The target was an Hpt domain-containing protein from Hyphomicrobiales.

Target sequence: MAAFNIACEAPDSGPTPRPSGDRPIDLVHLAKQTGGDKNLEAEVLTIFAKQIRKAVHELPGLSGNAQVRLAHTIAGSAKGVGAFEVARTAEAIENKPGQARLLTAFTKAVVSVDSFIIGLNR

Starting nanobody (VHH), numbered sequentially along the chain: EVKLVESGGGLVQPGGSLRLSCAASGSVRLLGKVGWYRQTPGKQRDLVADIQRDGRINYGDSVKGRFTISRDNTKNTVYLQMNSLKPEDTAVYYCYGKSIFGADYWGQGTQVTVSS

Predicted complex (target, then binder):
Amino acid sequence: MAAFNIACEAPDSGPTPRPSGDRPIDLVHLAKQTGGDKNLEAEVLTIFAKQIRKAVHELPGLSGNAQVRLAHTIAGSAKGVGAFEVARTAEAIENKPGQARLLTAFTKAVVSVDSFIIGLNR
Amino acid sequence: EVKLVESGGGLVQPGGSLRLSCAASGSVRLLGKVGWYRQTPGKQRDLVADIQRDGRINYGDSVKGRFTISRDNTKNTVYLQMNSLKPEDTAVYYCYGKSIFGADYWGQGTQVTVSS
């Protein structure tokens, strides 16, 4: 019974993301989170895409603590799936809500991830 | 979203055993880990045990060797077998789940009381 490899060769460095090339989603990270289950990966990416599209529409209309809370939620979800630039830009909003430049940076990161996910569907 | 429901708490004498169950429902495929925390009044919740999707298990130092976490994936249920119970194990025990998306889910808690 050797099928239960701990397939992770990366050191246990915690949640600090590293850029992995120019891809918007670290697919190695996602595979580790899903245990290599391709159907679960597809489901996770579909849910995440809906979540970040909704966040792009909602964040500009929120104020103060509501914007911070949504940004916090998106940052956590993005880290979980390996969308580290979305996570980083969401954390910036969390730290300084109400800044139009940060919302623009977040939107650009989301568009990059959304285009990438669409491309994975071939 | 995930719903967690505990059962199996109660009163037990020192040295006794108790088995807690946590039934998970909803988007359970999205859980990255599931486990148990406990809390005594006035203190923070402490890790008792968790089990990750890949099968890795962690125990809190005070329960190693006495408690065993296990999982039945056909029933979406996680168990905590508690042996050699001590008065200091008295607490509210919470089922805990963490999704792949980083969301935390908590059950309602079940009281375990170890008293002579």

All structures and binding effects described here were computed rather than measured, and would need confirming by experiment.

## Candidate 1: R29K and R53D

Due to R29K and R53D, the predicted interaction was undermined. In the starting binder, R29 in CDR1 formed salt bridges with target D37 and E43 and lay against target L40, while R53 in CDR2 rested on target T34. The candidate could not be placed reliably. Lysine kept the positive charge, whereas aspartate reversed it near an acidic part of the target, but their effects could not be separated. The starting design remained the running best.

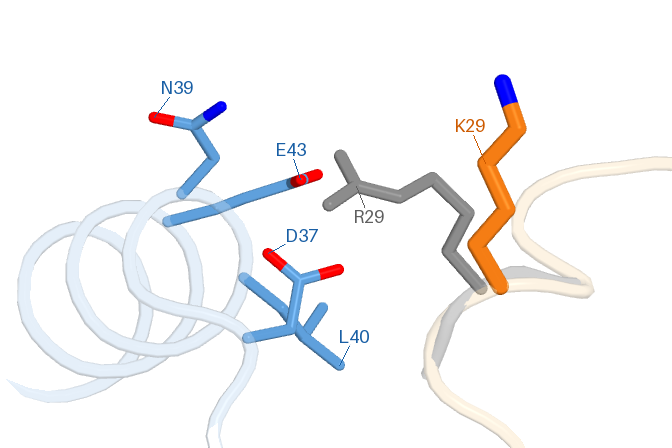
R29K overlaid on the earlier pose, with the old side chain in gray, the new one in orange and target D37, N39, L40 and E43 in blue. Here and below, any dashes link polar atoms that lie close in one sampled model; a bond that most other predictions lack is treated as absent in the text.

## Candidate 2: R29D and I100T

By the model's reckoning, the R29D and I100T variant was a weaker binder than the running best. No dependable pose emerged. Aspartate probably faced repulsion from target D37 and E43, the former partners of binder R29. In CDR3, threonine offered less nonpolar surface to target V44 than isoleucine had. Either could have caused the loss, and neither was kept.

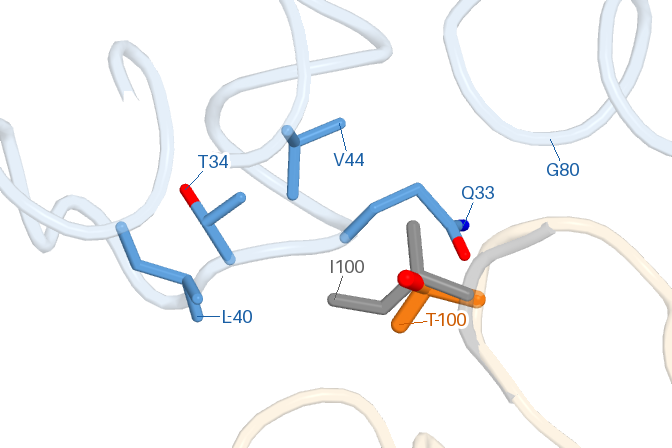
I100T overlaid on the earlier pose, near target Q33, T34, L40 and V44.

## Candidate 3: R53N and D54S

Carrying R53N and D54S, the modelled complex appeared far more stable than the running best. Binder N53 preserved the contact with target T34, settled against target Q33 and hydrogen-bonded to its backbone, a role suited to a short amide. Binder D54 had lacked a steady partner, while S54 grazed target K32 and G35. The hydrogen bond and the removal of a negative charge may each have helped. Both replacements were carried forward.

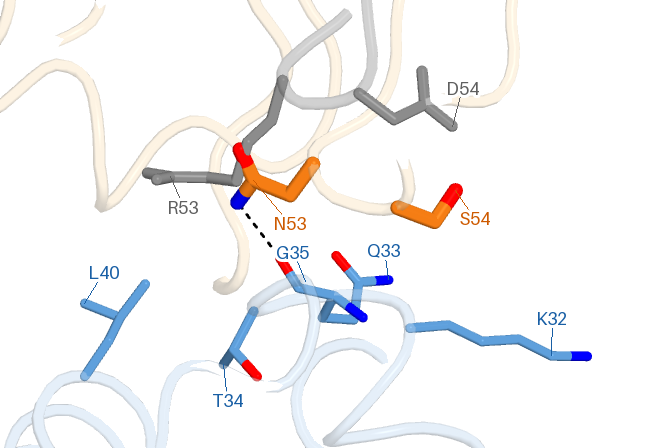
R53N and D54S beside target K32, Q33, T34 and G35.

## Candidate 4: I100K and G102L

Together, I100K and G102L were predicted to be strongly unfavorable for binding. In CDR3, binder I100 had leaned on target Q33 and V44, and binder G102 had just reached target G76. The candidate's placement was uncertain. A charge against valine could have been costly, and leucine could have crowded the loop or blocked a conformation open to glycine. Both were dropped.

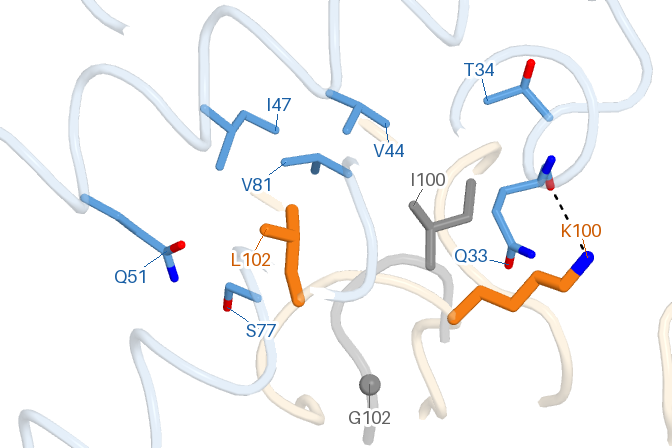
I100K and G102L with target Q33, V44, I47 and S77.

## Candidate 5: L30N

Against the running best, the L30N variant lost heavily on predicted affinity. Binder L30 in CDR1 had only brushed target L40 and V44, and N30 retained just the faint contact with L40. So small a change in contacts did not explain the size of the loss, though a polar amide may have been poorly suited to this nonpolar surface. Leucine stayed.

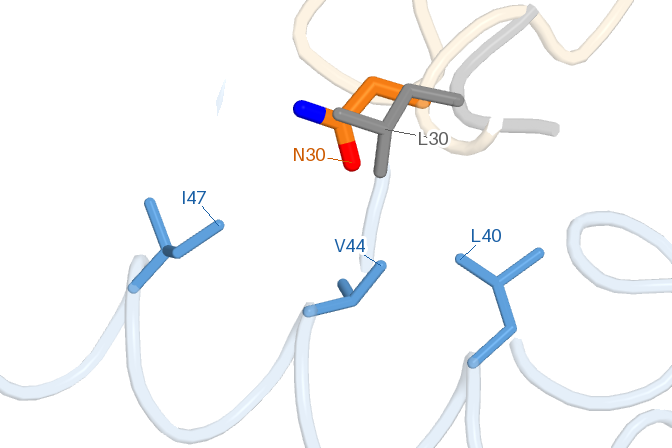
L30N near target L40, V44 and I47.

## Candidate 6: N53D

Due to N53D, the computed interaction was severely undermined. Binder N53 had nestled against target Q33 and T34 and hydrogen-bonded to the Q33 backbone, whereas the candidate had no trustworthy pose. Aspartate has nearly the same shape as asparagine, but is charged and cannot donate a side-chain hydrogen bond. This suggested that shape alone was not enough here, and N53 was retained.

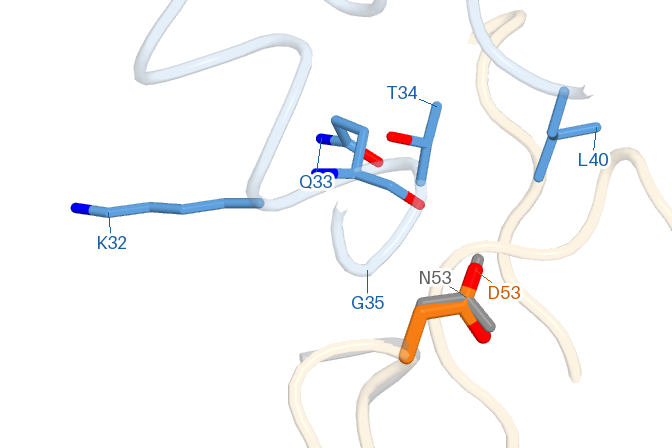
N53D overlaid on the earlier pose, beside target K32, Q33, T34 and G35.

## Candidate 7: N58K

By the model's reckoning, the N58K variant was a stronger binder than the running best. Neither side chain at this CDR2 position made lasting contact with the target, so the contacts did not explain the gain. A longer-range effect of the added positive charge was one possibility. K58 joined N53 and S54 in the running best.

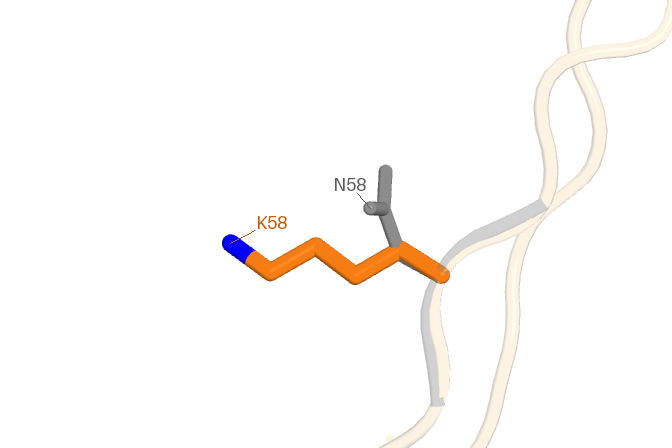
N58K with the old binder overlaid on the new pose and no target residue close enough to draw.

## Candidate 8: N53T

Carrying N53T, the predicted complex appeared much less stable than the running best. Binder T53 still met target T34, but the hydrogen bond to the target Q33 backbone disappeared, as did the contact between binder I100 and Q33. Threonine's shorter, branched side chain probably could not put a donor where asparagine had. The replacement was discarded.

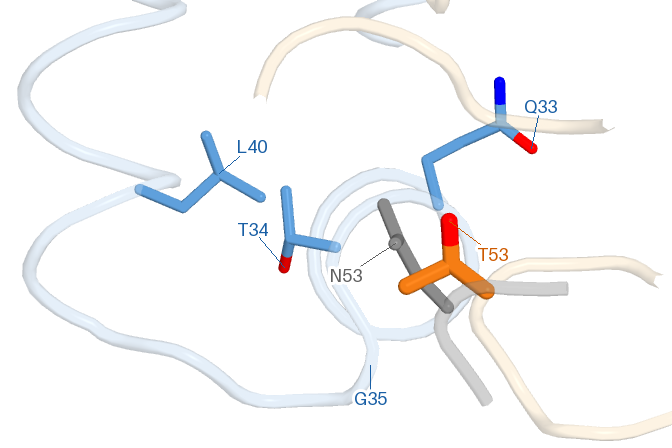
N53T beside target Q33, T34, G35 and L40.

## Candidate 9: S54R and F101S

The combination of S54R and F101S was computed to be highly unfavorable for binding. Binder F101 in CDR3 had sat among target V44, I47, F48, S77 and V81, a largely hydrophobic helical patch, while binder S54 skimmed target K32 and G35. The candidate found no convincing position. Serine probably left the patch unfilled, although the bulky arginine may have contributed. Neither was adopted.

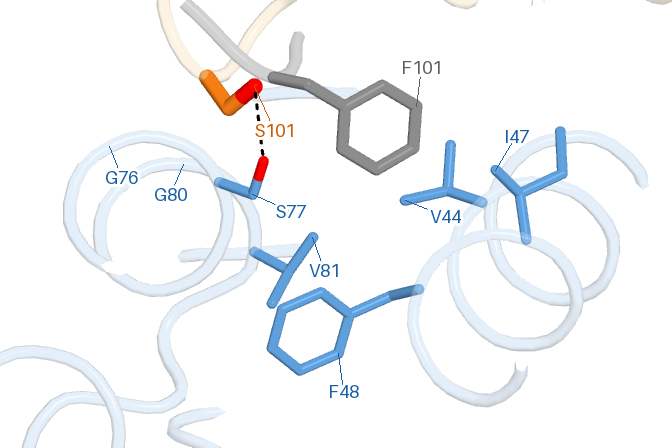
F101S among target V44, I47, F48, S77 and V81.

## Candidate 10: R29Y

Against the running best, the R29Y variant lost by a wide margin on predicted affinity. Binder R29 had paired with target D37 and lain along target L40, and the new pose was too uncertain to interpret. Tyrosine offers packing surface but cannot form that salt bridge, which suggested that arginine's charge or flexible reach mattered. R29 stayed.

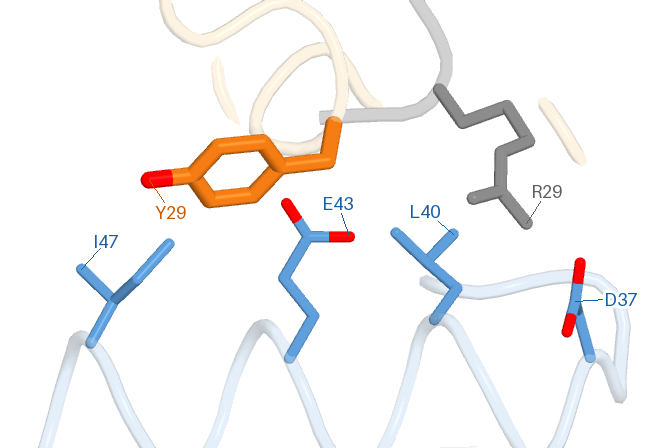
R29Y overlaid on the earlier pose, near target D37, L40, E43 and I47.

## Candidate 11: L30M and I100N

Due to L30M and I100N, the modelled interaction was greatly weakened. In the running best, binder L30 contacted target I47, and binder I100 contacted target Q33 and V44. No reliable arrangement was obtained for the candidate. Methionine preserved nonpolar character, making asparagine beside V44 the likelier problem, but it was not tested alone. Both were set aside.

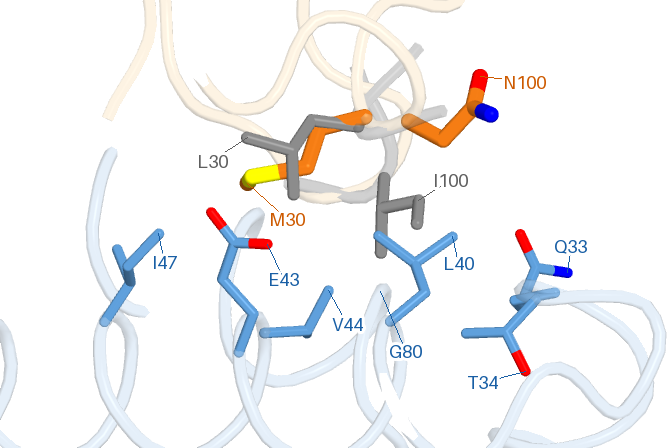
L30M and I100N with target Q33, L40, V44 and I47.

## Candidate 12: N53R

By the model's reckoning, the N53R variant was a much weaker binder than the running best. The restored arginine lay against target T34 and L40 without the hydrogen bond to the Q33 backbone. Binder I100 traded target Q33 for L40, and binder R29 lost its hold on target D37 and L40. The long side chain seemed to disturb contacts beyond its own loop, and N53 remained.

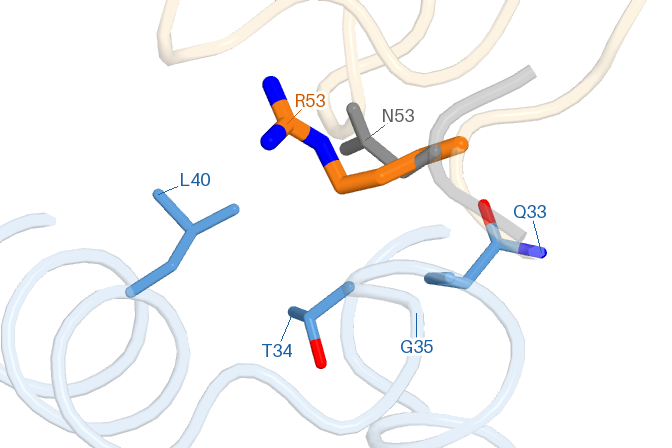
N53R beside target Q33, T34, G35 and L40.

## Candidate 13: N53R and F101L

Carrying N53R and F101L, the computed complex appeared about as stable as the running best. Binder R53 again lacked the hydrogen bond to target Q33, and binder R29 left target D37 and L40, now resting on E43. Binder L101 kept target V44, I47 and F48, gave up V81 and made a backbone hydrogen bond with S77. Binder I100 gained target T34 and L40.

Since N53R alone had been so costly, F101L apparently compensated in this background, perhaps by letting CDR3 seat differently. The tie left the running best unchanged.

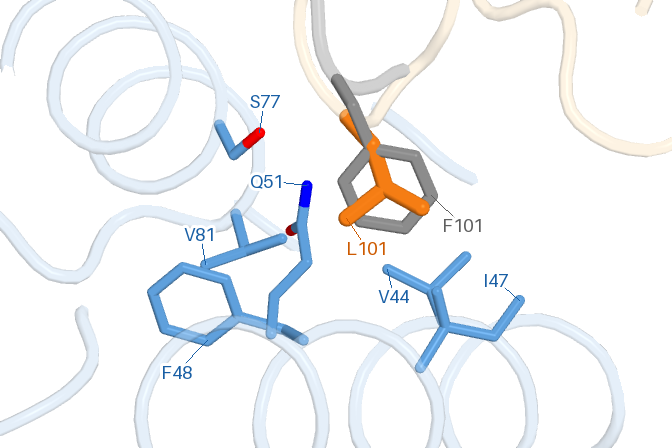
F101L among target V44, I47, F48, S77 and V81.

## Candidate 14: G32D

G32D was predicted to be very unfavorable for binding. Binder G32 in CDR1 had made only glancing contact with target Q33, and aspartate formed a hydrogen bond with it. That added contact did not account for the loss. The cost of partly burying a charge, or of fitting a larger residue, may have outweighed it. The replacement was rejected.

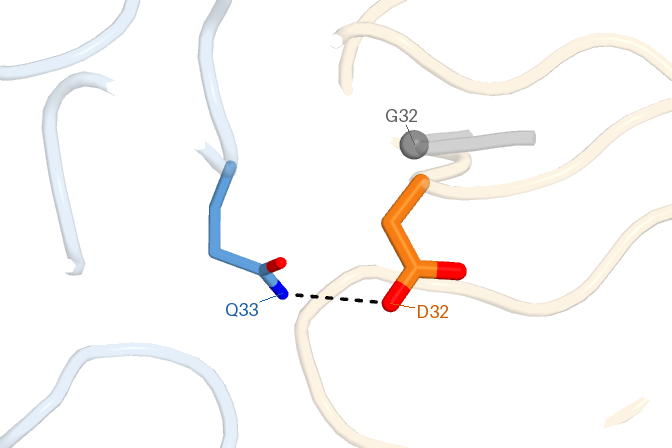
G32D beside target Q33.

## Candidate 15: L30R and S54N

Against the running best, the L30R and S54N variant lost on predicted affinity. Binder position 30 exchanged nonpolar contact with target I47 for a salt bridge with target E43. Binder R29 left target L40, leaned on D37 and hydrogen-bonded to the T34 backbone. Binder N54, like serine, only grazed target K32 and G35. The new polar contacts may not have repaid the lost hydrophobic packing, though S54N could not be ruled out. Neither was kept.

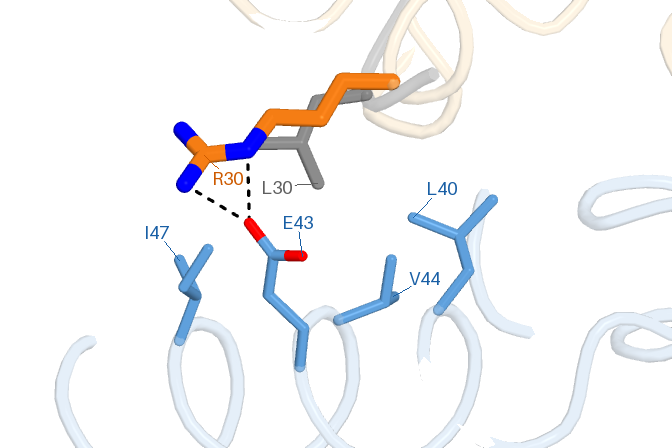
L30R near target L40, E43, V44 and I47.

## Candidate 16: I100L and F101N

Due to I100L and F101N, the predicted interaction was sharply undermined. Binder I100 had covered target Q33 and V44, and binder F101 the patch around target I47, F48 and V81. The candidate could not be positioned with confidence. Leucine was a conservative change, so the polar asparagine facing that patch was the more plausible cause, although neither was isolated. The pair was dropped.

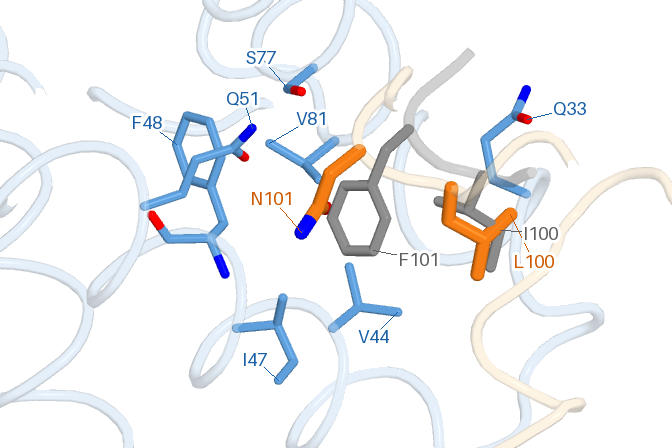
I100L and F101N with target Q33, V44, I47, F48 and V81.

## Candidate 17: L30Y and G32A

By the model's reckoning, the L30Y and G32A variant was a stronger binder than the running best. Where binder L30 had rested on target I47, Y30 spread across target L40, E43, V44 and I47 and hydrogen-bonded to E43. A ring tipped with a hydroxyl seemed well matched to a nonpolar helix face with an acidic edge. Binder A32, like glycine, scarcely met target Q33, and its share of the gain was unknown.

Binder S54 also closed onto target K32. The gain came despite binder R29, N53 and F101 losing target D37, T34 and F48, respectively. Both replacements entered the running best.

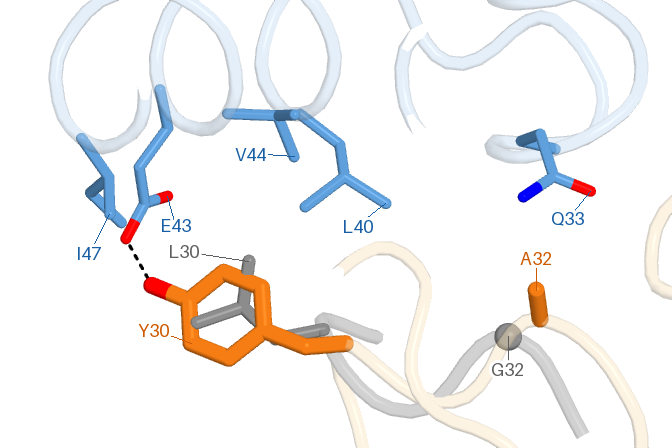
L30Y and G32A with target Q33, L40, E43, V44 and I47.

## Candidate 18: Y30L and F101L

Carrying Y30L and F101L, the modelled complex appeared less stable than the running best. Binder L30 only brushed target L40, E43 and V44, without tyrosine's hydrogen bond. Binder L101 gave up target V81 but gained packing against F48 and S77. Binder R29, N53 and I100 picked up target D37, T34 and L40, respectively, while binder S54 loosened from target K32. Because F101L had helped alongside R53, losing tyrosine seemed the likelier cause. Y30 and F101 stayed.

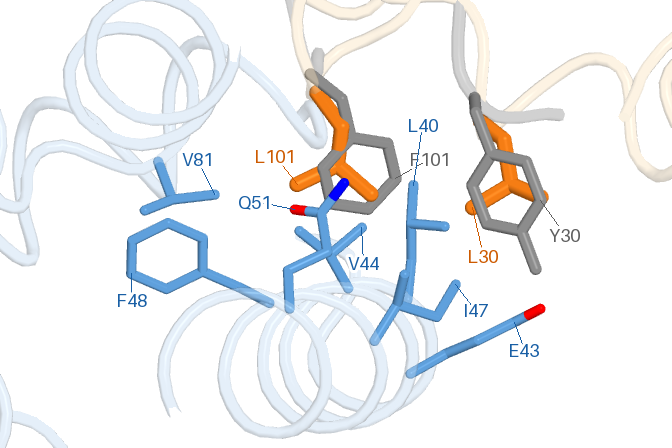
Y30L and F101L with target L40, E43, V44, I47, F48 and V81.

## Candidate 19: N53E and I100F

Together, N53E and I100F were predicted to be strongly unfavorable for binding. Binder E53 lay against target T34 and L40 but lacked the hydrogen bond to the Q33 backbone. Binder F100 kept target Q33 and V44 and added T34 and L40, while binder Y30 lost packing with target E43 and V44, and binder S54 with target K32. The acidic side chain, crowding by the larger ring, or both may have been responsible. Neither was carried forward.

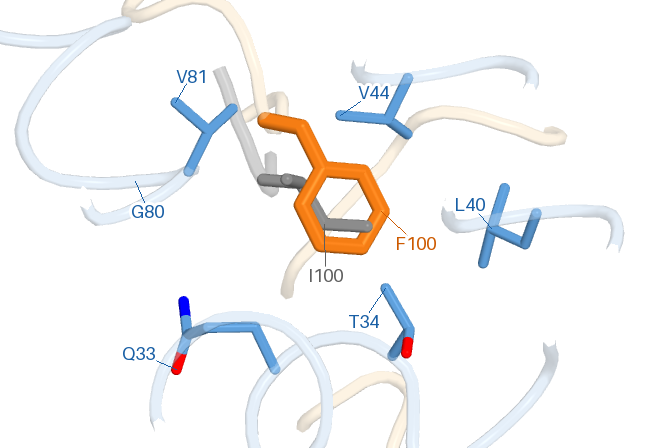
I100F among target Q33, T34, L40 and V44.

## What the predictions favored

The best design overall was candidate 17, which carried L30Y, G32A, R53N, D54S and N58K. It was predicted to bind far better than the starting nanobody, with moderate confidence in the modelled interface.

Final sequence: EVKLVESGGGLVQPGGSLRLSCAASGSVRYLAKVGWYRQTPGKQRDLVADIQNSGRIKYGDSVKGRFTISRDNTKNTVYLQMNSLKPEDTAVYYCYGKSIFGADYWGQGTQVTVSS

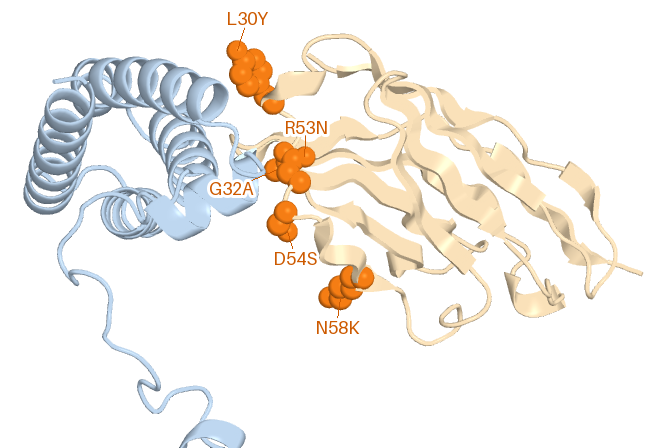
The whole final complex, with the target in pale blue, the binder in pale orange and the side chains that differ from the start as orange spheres.

The predictions favored a hydrophobic CDR3, with binder I100 against target Q33 and V44, and binder F101 against target V44, I47 and V81 while making a backbone hydrogen bond with S77. Leucine was a workable alternative at 101 in one background. In CDR1, they favored arginine at 29, which finally lay on target L40 and paired with E43, and tyrosine at 30, which combined broad packing with a hydrogen bond to target E43. Binder position 32 suited a small residue, glycine or alanine.

In CDR2, the preference was for asparagine at 53 to engage the target Q33 backbone, alongside S54, which made a backbone-to-backbone hydrogen bond with target K32. Binder K58 improved predicted binding without a steady contact.

The predictions argued against acidic residues at binder positions 29, 32 and 53, and against polar or charged residues at 100 and 101, although several of these were tried only in pairs. They also disfavored giving up nonpolar surface at position 30. An extra salt bridge or hydrogen bond did not by itself improve predicted binding, and polar contacts appeared most useful when the hydrophobic packing around target L40, V44 and I47 was preserved.